Designing a minibinder against a Blastopirellula carboxypeptidase regulatory-like domain

A tyrosine on a beta strand was the landmark of the site on the target, a carboxypeptidase regulatory-like domain-containing protein from Blastopirellula. Around it lay strands rich in small residues, a few charged side chains and a proline-rich loop. The binder was a helical protein of 87 residues. All structures here were computed, as was every judgement of whether a swap raised, lowered or preserved binding, and nothing was measured.

Target sequence: MGASGCNATSGPPTGVVQGQVTFDGKPVTNGDITFYSGELGSGISEALDADGKYVTQTPIRTGSYTVTILPPSQPPPEDPRQLIVRVVSKDIPAKYRDPKKSGLRIDVREGDNSFDIEMSE

Starting binder: DDYQPFFAFFMQSPEEIQNLGRQLEILLRKFLKNPSKRNAERALKFAKYAFFYHASKVKSKKKRKEILKNYEEFVKYVKREYEEKNQ

The predicted pose of the binder on its target:
Amino acid sequence: MGASGCNATSGPPTGVVQGQVTFDGKPVTNGDITFYSGELGSGISEALDADGKYVTQTPIRTGSYTVTILPPSQPPPEDPRQLIVRVVSKDIPAKYRDPKKSGLRIDVREGDNSFDIEMSE
Amino acid sequence: DDYQPFFAFFMQSPEEIQNLGRQLEILLRKFLKNPSKRNAERALKFAKYAFFYHASKVKSKKKRKEILKNYEEFVKYVKREYEEKNQ
């Protein structure tokens, strides 16, 4: 009988996800991690940092998410002739880029969630 | 901050479409952090390209309609945020 009941939630429950993405044991330092839920009709992406780590800077709704890892994205250049900076991310195998094939899923719970991802060929 | 639904259809898609969604997400978050006219215009210009390109790639008439409805809602969202932050 310790519950006071003074906190009213005005929106759906949310969680924060953090973790590290590695390929063959090495941090993936140039990439984006994407969380997608068809049931929630929702998704968000975050850039991987210099240690291959990420944190969802905006809380995401609780639920089941498919996760993909993508090569890094930048806004399109004003001059299309400058589009090609990198061709291939060798530390992100193609299957992890495809939501139908990645095999990466997390059930996000309210509050803090940890999700480390180890990729291999 | 309820922009996450705008990106769901991009994220369930092949890599090319996911990349467009990610690029738009970067522009939107930059605009939300600094709601200048330039950042709004950059986000809206790319949104038109990204949503219409995505719509052109899906076969389902229902999905095309949903994508274009999301585009309209995205435009309304950016314009509302711009007007509210520049009062």

In the starting model, the binder's first helix lay against target Y36 and the strand from G41 to I44. Its second helix reached target D32, S45, E46 and R97, and its third met the proline-rich loop. Each step made one or two swaps in the reference, meaning the best design up to that point.

With R22M introduced in the binder's second helix, predicted affinity for the target fell sharply. The arginine had formed a salt bridge with target D32 and rested against target S45 and S73. Methionine is long but uncharged, and the variant could not be docked with confidence, perhaps because the aspartate had lost its partner.

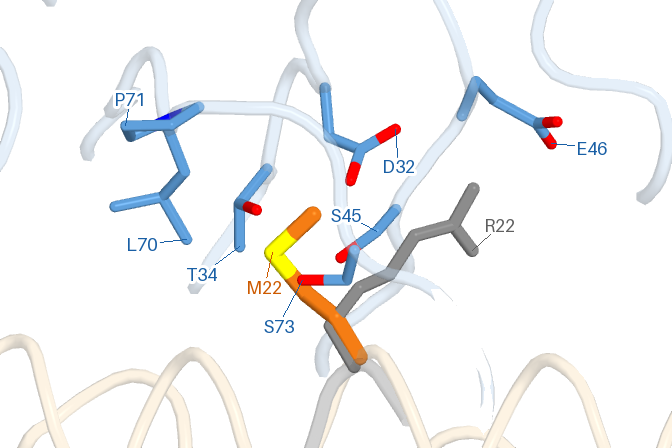
R22M overlaid on the reference pose near target D32, S45 and S73, with the old side chain gray, the new one orange and target residues blue. Dashes in these pictures mark polar contacts in a single prediction; the text counts only contacts that most of the models share.

Next to the reference, the R22E variant was predicted to bind far worse. It too lacked a reliable pose. Glutamate would bring a negative charge toward target D32 and nearby E46, plausibly turning an attraction into a repulsion.

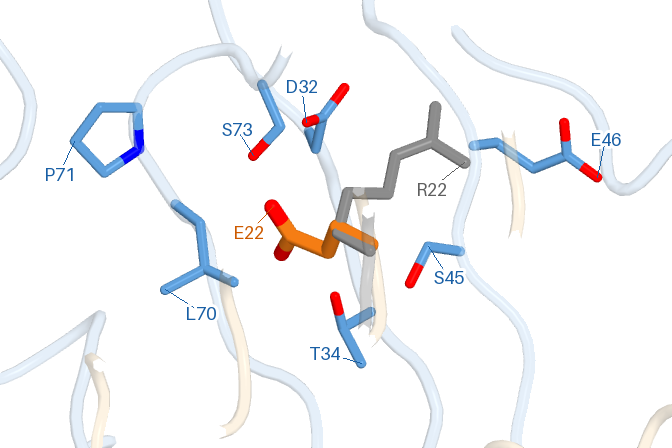
R22E overlaid on the reference pose near target D32, S45 and E46.

Once M11A and N19V were made, the modelled interaction was strengthened, and this variant became the reference. In the first helix, methionine had lain across target T34, Y36, G43 and I44, whereas alanine touched only Y36, and binder F7 now settled against target G43. In the second helix, asparagine had grazed target L70 and S73, and valine grazed only S73. The first helix may have seated differently, but neither swap could be credited alone.

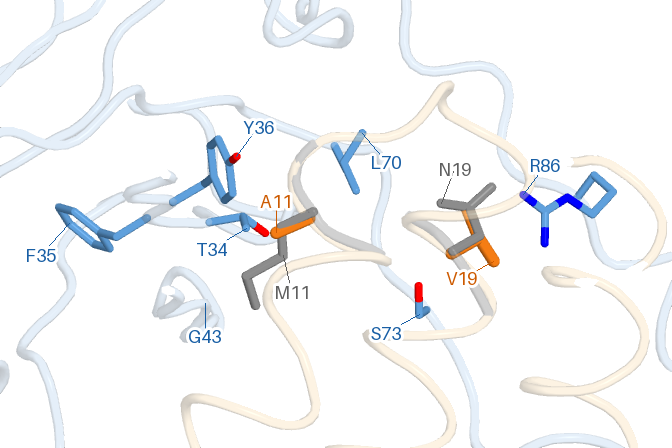
M11A and N19V with target T34, Y36, G43, L70 and S73.

With Q12A installed in the first helix, the design was predicted to be a superior binder, and the swap was kept. Glutamine had both leaned on target Y36 and hydrogen-bonded to it, while alanine kept only the nonpolar contact. A small side chain may have fitted the ring more comfortably, and an exposed hydrogen bond often earns little because water competes for it.

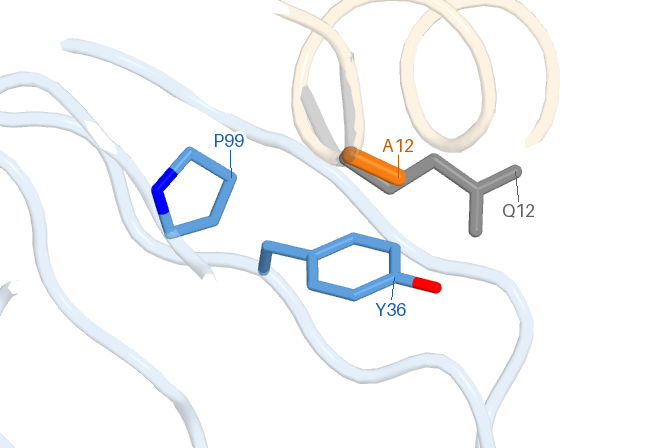
Q12A beside target Y36 and P99.

Variant L27S was classed as roughly affinity-preserving in the prediction, so the reference kept its leucine. Both side chains touched target P76 from the second helix, which suggested that this contact did not need a large hydrophobic group.

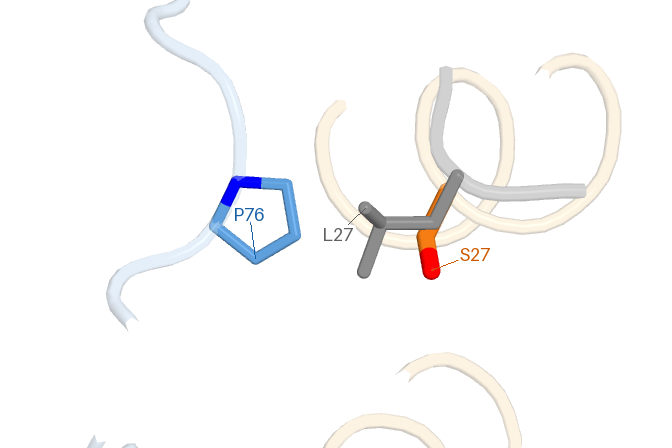
L27S beside target P76.

With S13Y and K45S introduced, computed affinity dropped steeply. Binder S13, in the loop after the first helix, had only brushed target P99, while binder K45, in the third helix, had hydrogen-bonded to the backbone of target E78. No dependable pose emerged. Serine was probably too short to replace the lysine, and tyrosine may have disturbed the binder's loop, but the two effects could not be separated.

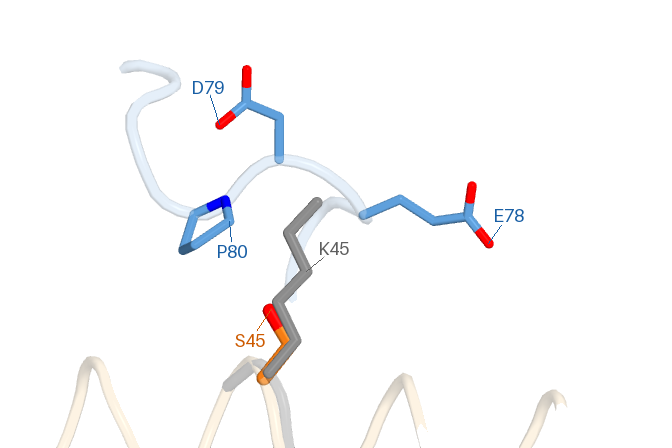
K45S overlaid on the reference pose near target E78, D79 and P80.

Compared with the reference, the Y3N variant was expected to bind worse. The tyrosine, early in the first helix, had made glancing contact with target I44 and T58, and asparagine made no lasting contact. So light a touch did not readily explain the loss, although the ring may have helped cover the nonpolar isoleucine.

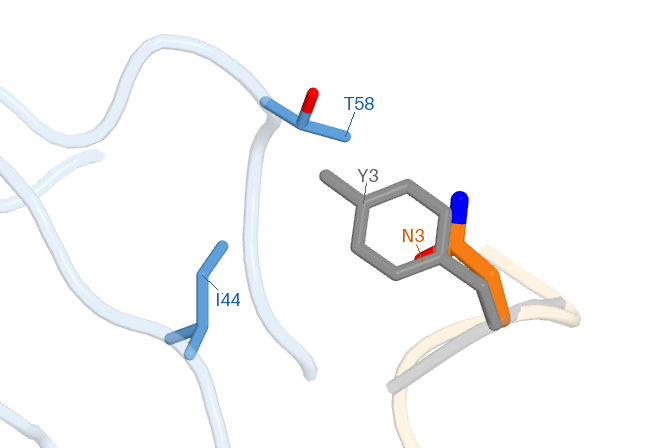
Y3N near target I44 and T58.

Once A12F and R42K were made, the predicted interaction was badly undermined. Binder A12 had sat against target Y36, and binder R42, in the third helix, had formed a salt bridge with target E78. The variant could not be placed with confidence. Since lysine retained the charge, crowding between phenylalanine and the target's tyrosine was a tempting explanation, though unproven.

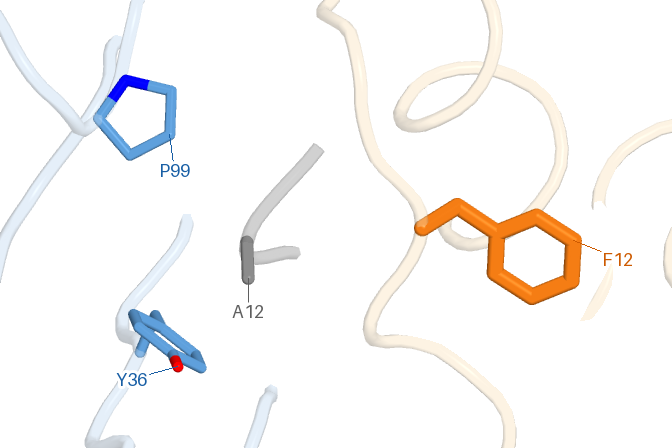
A12F overlaid on the reference pose beside target Y36 and P99.

With Q4R and E15D installed, the design was modelled as an inferior binder. In the first helix, arginine kept the glutamine's contacts with target G43, I44 and P59 and reached I60, but lost the hydrogen bond to S42. In the second, the shorter aspartate still paired with target R97 but traded packing on L70 and R97 for V87. Binder R22 gained a hydrogen bond to target S45, and binder Q23 and Y46's forerunner, F46, reached target L83, while binder E25 stopped packing against S45. The new contacts apparently did not repay the lost ones.

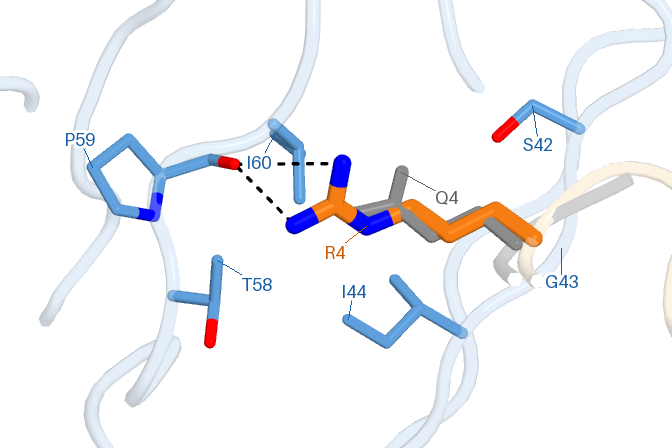
Q4R near target S42, G43, I44, P59 and I60.

Variant A8H with R22D was scored as strongly affinity-lowering in the prediction, and it had no trustworthy pose. Binder A8, in the first helix, had nestled against target Y36, G41 and S42. Binder R22 had paired with target D32 and hydrogen-bonded to the backbone of target S45. Given the result with glutamate, another acid at position 22 could have explained the loss by itself, so little was learned about histidine.

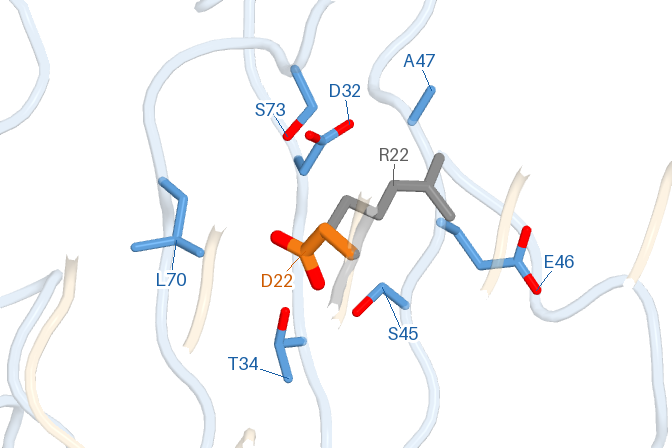
R22D overlaid on the reference pose near target D32, S45 and E46.

With E15R and E25S introduced, predicted affinity fell a long way, and the complex could not be modelled confidently. Both glutamates belonged to the binder's second helix. E15 had formed a salt bridge with target R97, where arginine would set like charges together. E25 had rested on target I44 and hydrogen-bonded to both the side chain and backbone of target S45, a reach that serine probably lacked. Either change could have been responsible.

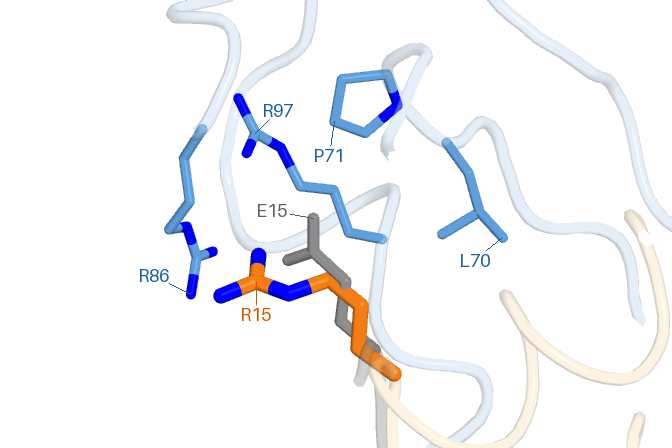
E15R near target L70, P71, R86 and R97.

Next to the reference, the S13I variant was computed to bind much worse. Serine had skimmed target P99, and isoleucine skimmed D98 instead. Binder A12 lost touch with target Y36, although binder Q18 gained contact with target Y36 and P99, and binder R22 added a hydrogen bond to target S45. These shifts did not clearly account for so large a loss. Serine just before a helix often caps it, so a larger hydrophobic residue may have unsettled the turn, as tyrosine might have done earlier.

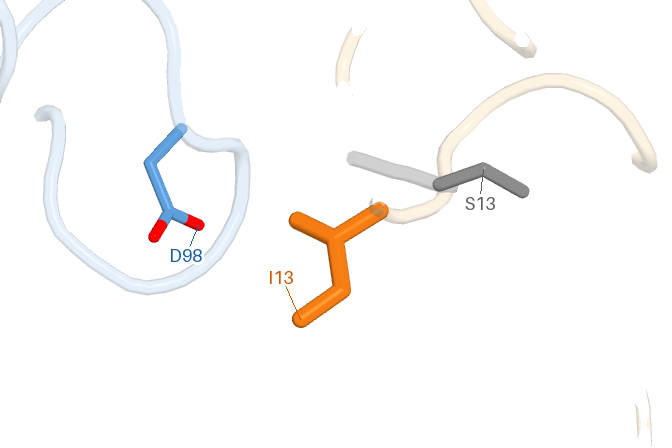
S13I beside target D98.

Once E16G and R22K were made, the modelled interaction was severely weakened, leaving no credible pose. Binder E16 had hardly reached target R86, but glycine there could have loosened the second helix. Lysine kept the charge at position 22, yet lacked the broad guanidinium group suited to engaging target D32 and the S45 backbone together. The paired swap left open whether lysine alone would have been tolerated.

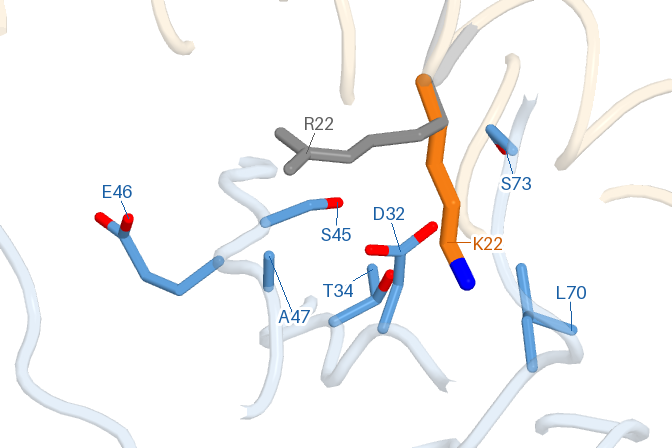
R22K overlaid on the reference pose near target D32, S45 and E46.

With A11Y and F46Y installed, the design was predicted to be a far superior binder, and it became the reference. Alanine at position 11 had touched only target Y36, whereas tyrosine lay across target T34, G43, I44 and S45 and hydrogen-bonded to S45. In the third helix, the other new tyrosine kept the phenylalanine's contact with target P76 but not P80. Binder R22 gained a hydrogen bond to target S45, and binder Q4 lost its bond to the backbone of target P59. The contacts pointed to position 11, although no variant isolated it. A flat ring with a hydroxyl may have suited this shallow, partly polar surface, where the original methionine had offered only packing.

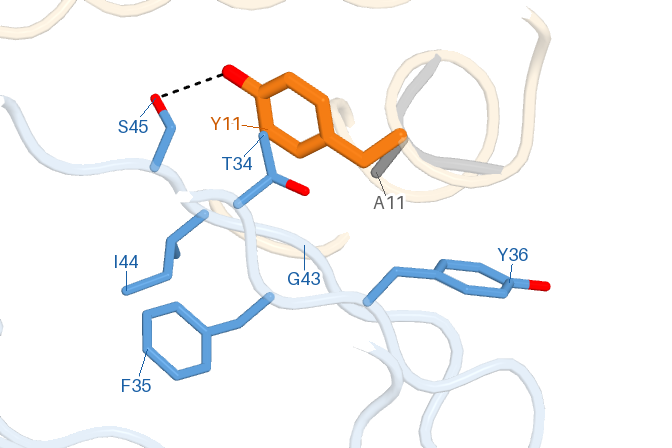
A11Y with target T34, Y36, G43, I44 and S45.

Variant A12I with R29G was predicted to be heavily affinity-lowering, and no convincing pose was found. Isoleucine put a branched side chain where alanine had met target Y36. Glycine removed binder R29's salt bridge to target E46 and its hydrogen bond to the backbone of target S45, and could also have destabilized the second helix. Both were plausible causes.

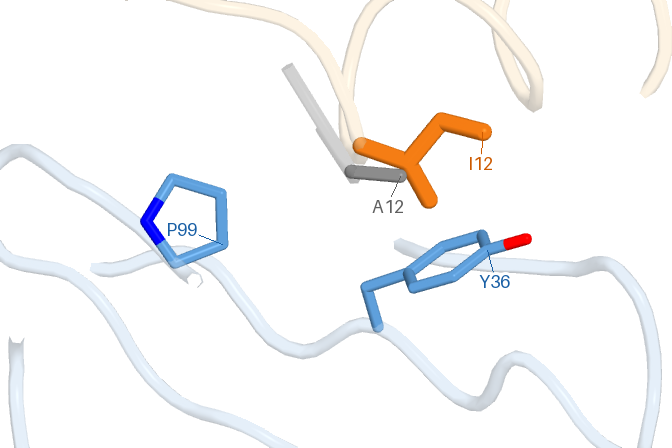
A12I overlaid on the reference pose beside target Y36 and P99.

With A8R and A12S introduced, computed affinity held about steady, and the reference was unchanged. Arginine kept the alanine's contacts with target G41 and S42 but not Y36, serine still touched target Y36, and binder Q18 gained a hydrogen bond to target T34. Position 8 thus seemed able to accept a long, flexible side chain, at least alongside a small residue at position 12.

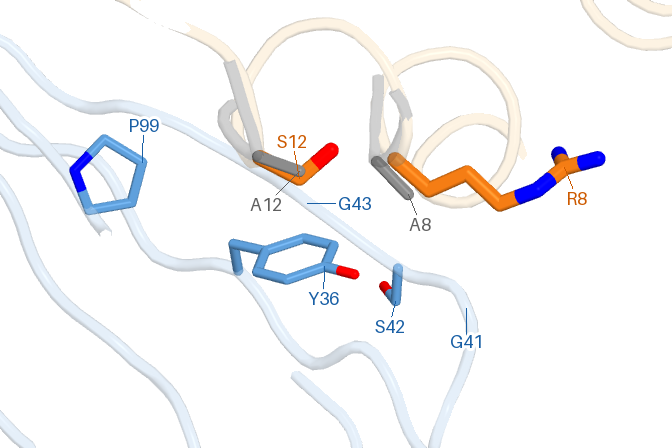
A8R and A12S near target Y36, G41 and S42.

The best design overall carried M11Y (by way of alanine), Q12A, N19V and F46Y. It was predicted to bind far better than the starting design, with a confidently modelled interface.

Final binder: DDYQPFFAFFYASPEEIQVLGRQLEILLRKFLKNPSKRNAERALKYAKYAFFYHASKVKSKKKRKEILKNYEEFVKYVKREYEEKNQ

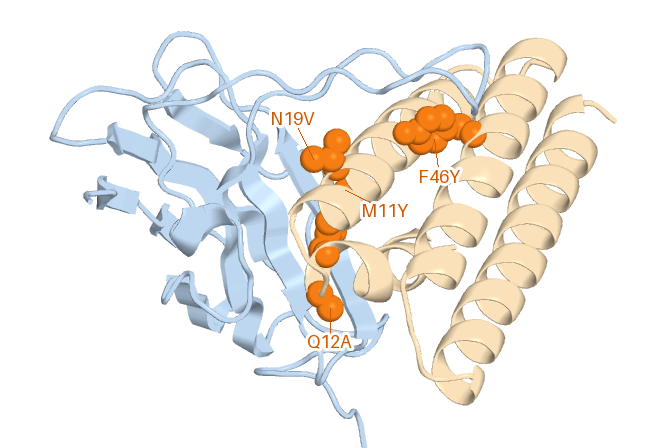
The whole final complex, with the target pale blue, the binder pale orange and side chains that differ from the start as orange spheres.

The predictions favored a binder that combined polar anchors on its second helix with a close fit of its first helix to the target's strands. The best-supported anchor was binder R22, facing target D32 and S45. Binder E15 paired with target R97, binder E25 bonded to target S45, and binder R29 paired with target E46, although these were changed only in double swaps. Binder Q18 and Q23 added hydrogen bonds that were never tested. On the first helix, the models favored tyrosine at position 11 over the target's T34 and G43 to S45 surface, a small residue at position 12 against target Y36, and retention of binder Y3 and probably Q4. Binder K45, Y46 and Y49 met the target's proline-rich loop, and binder position 27 accepted either leucine or serine there.

The predictions argued against a neutral or acidic replacement for binder R22 and a large hydrophobic residue in place of binder S13. Less certainly, they also disfavored bulk at binder position 12, a positive charge facing target R97, and shortening the side chains that reached target S45, E46 and E78.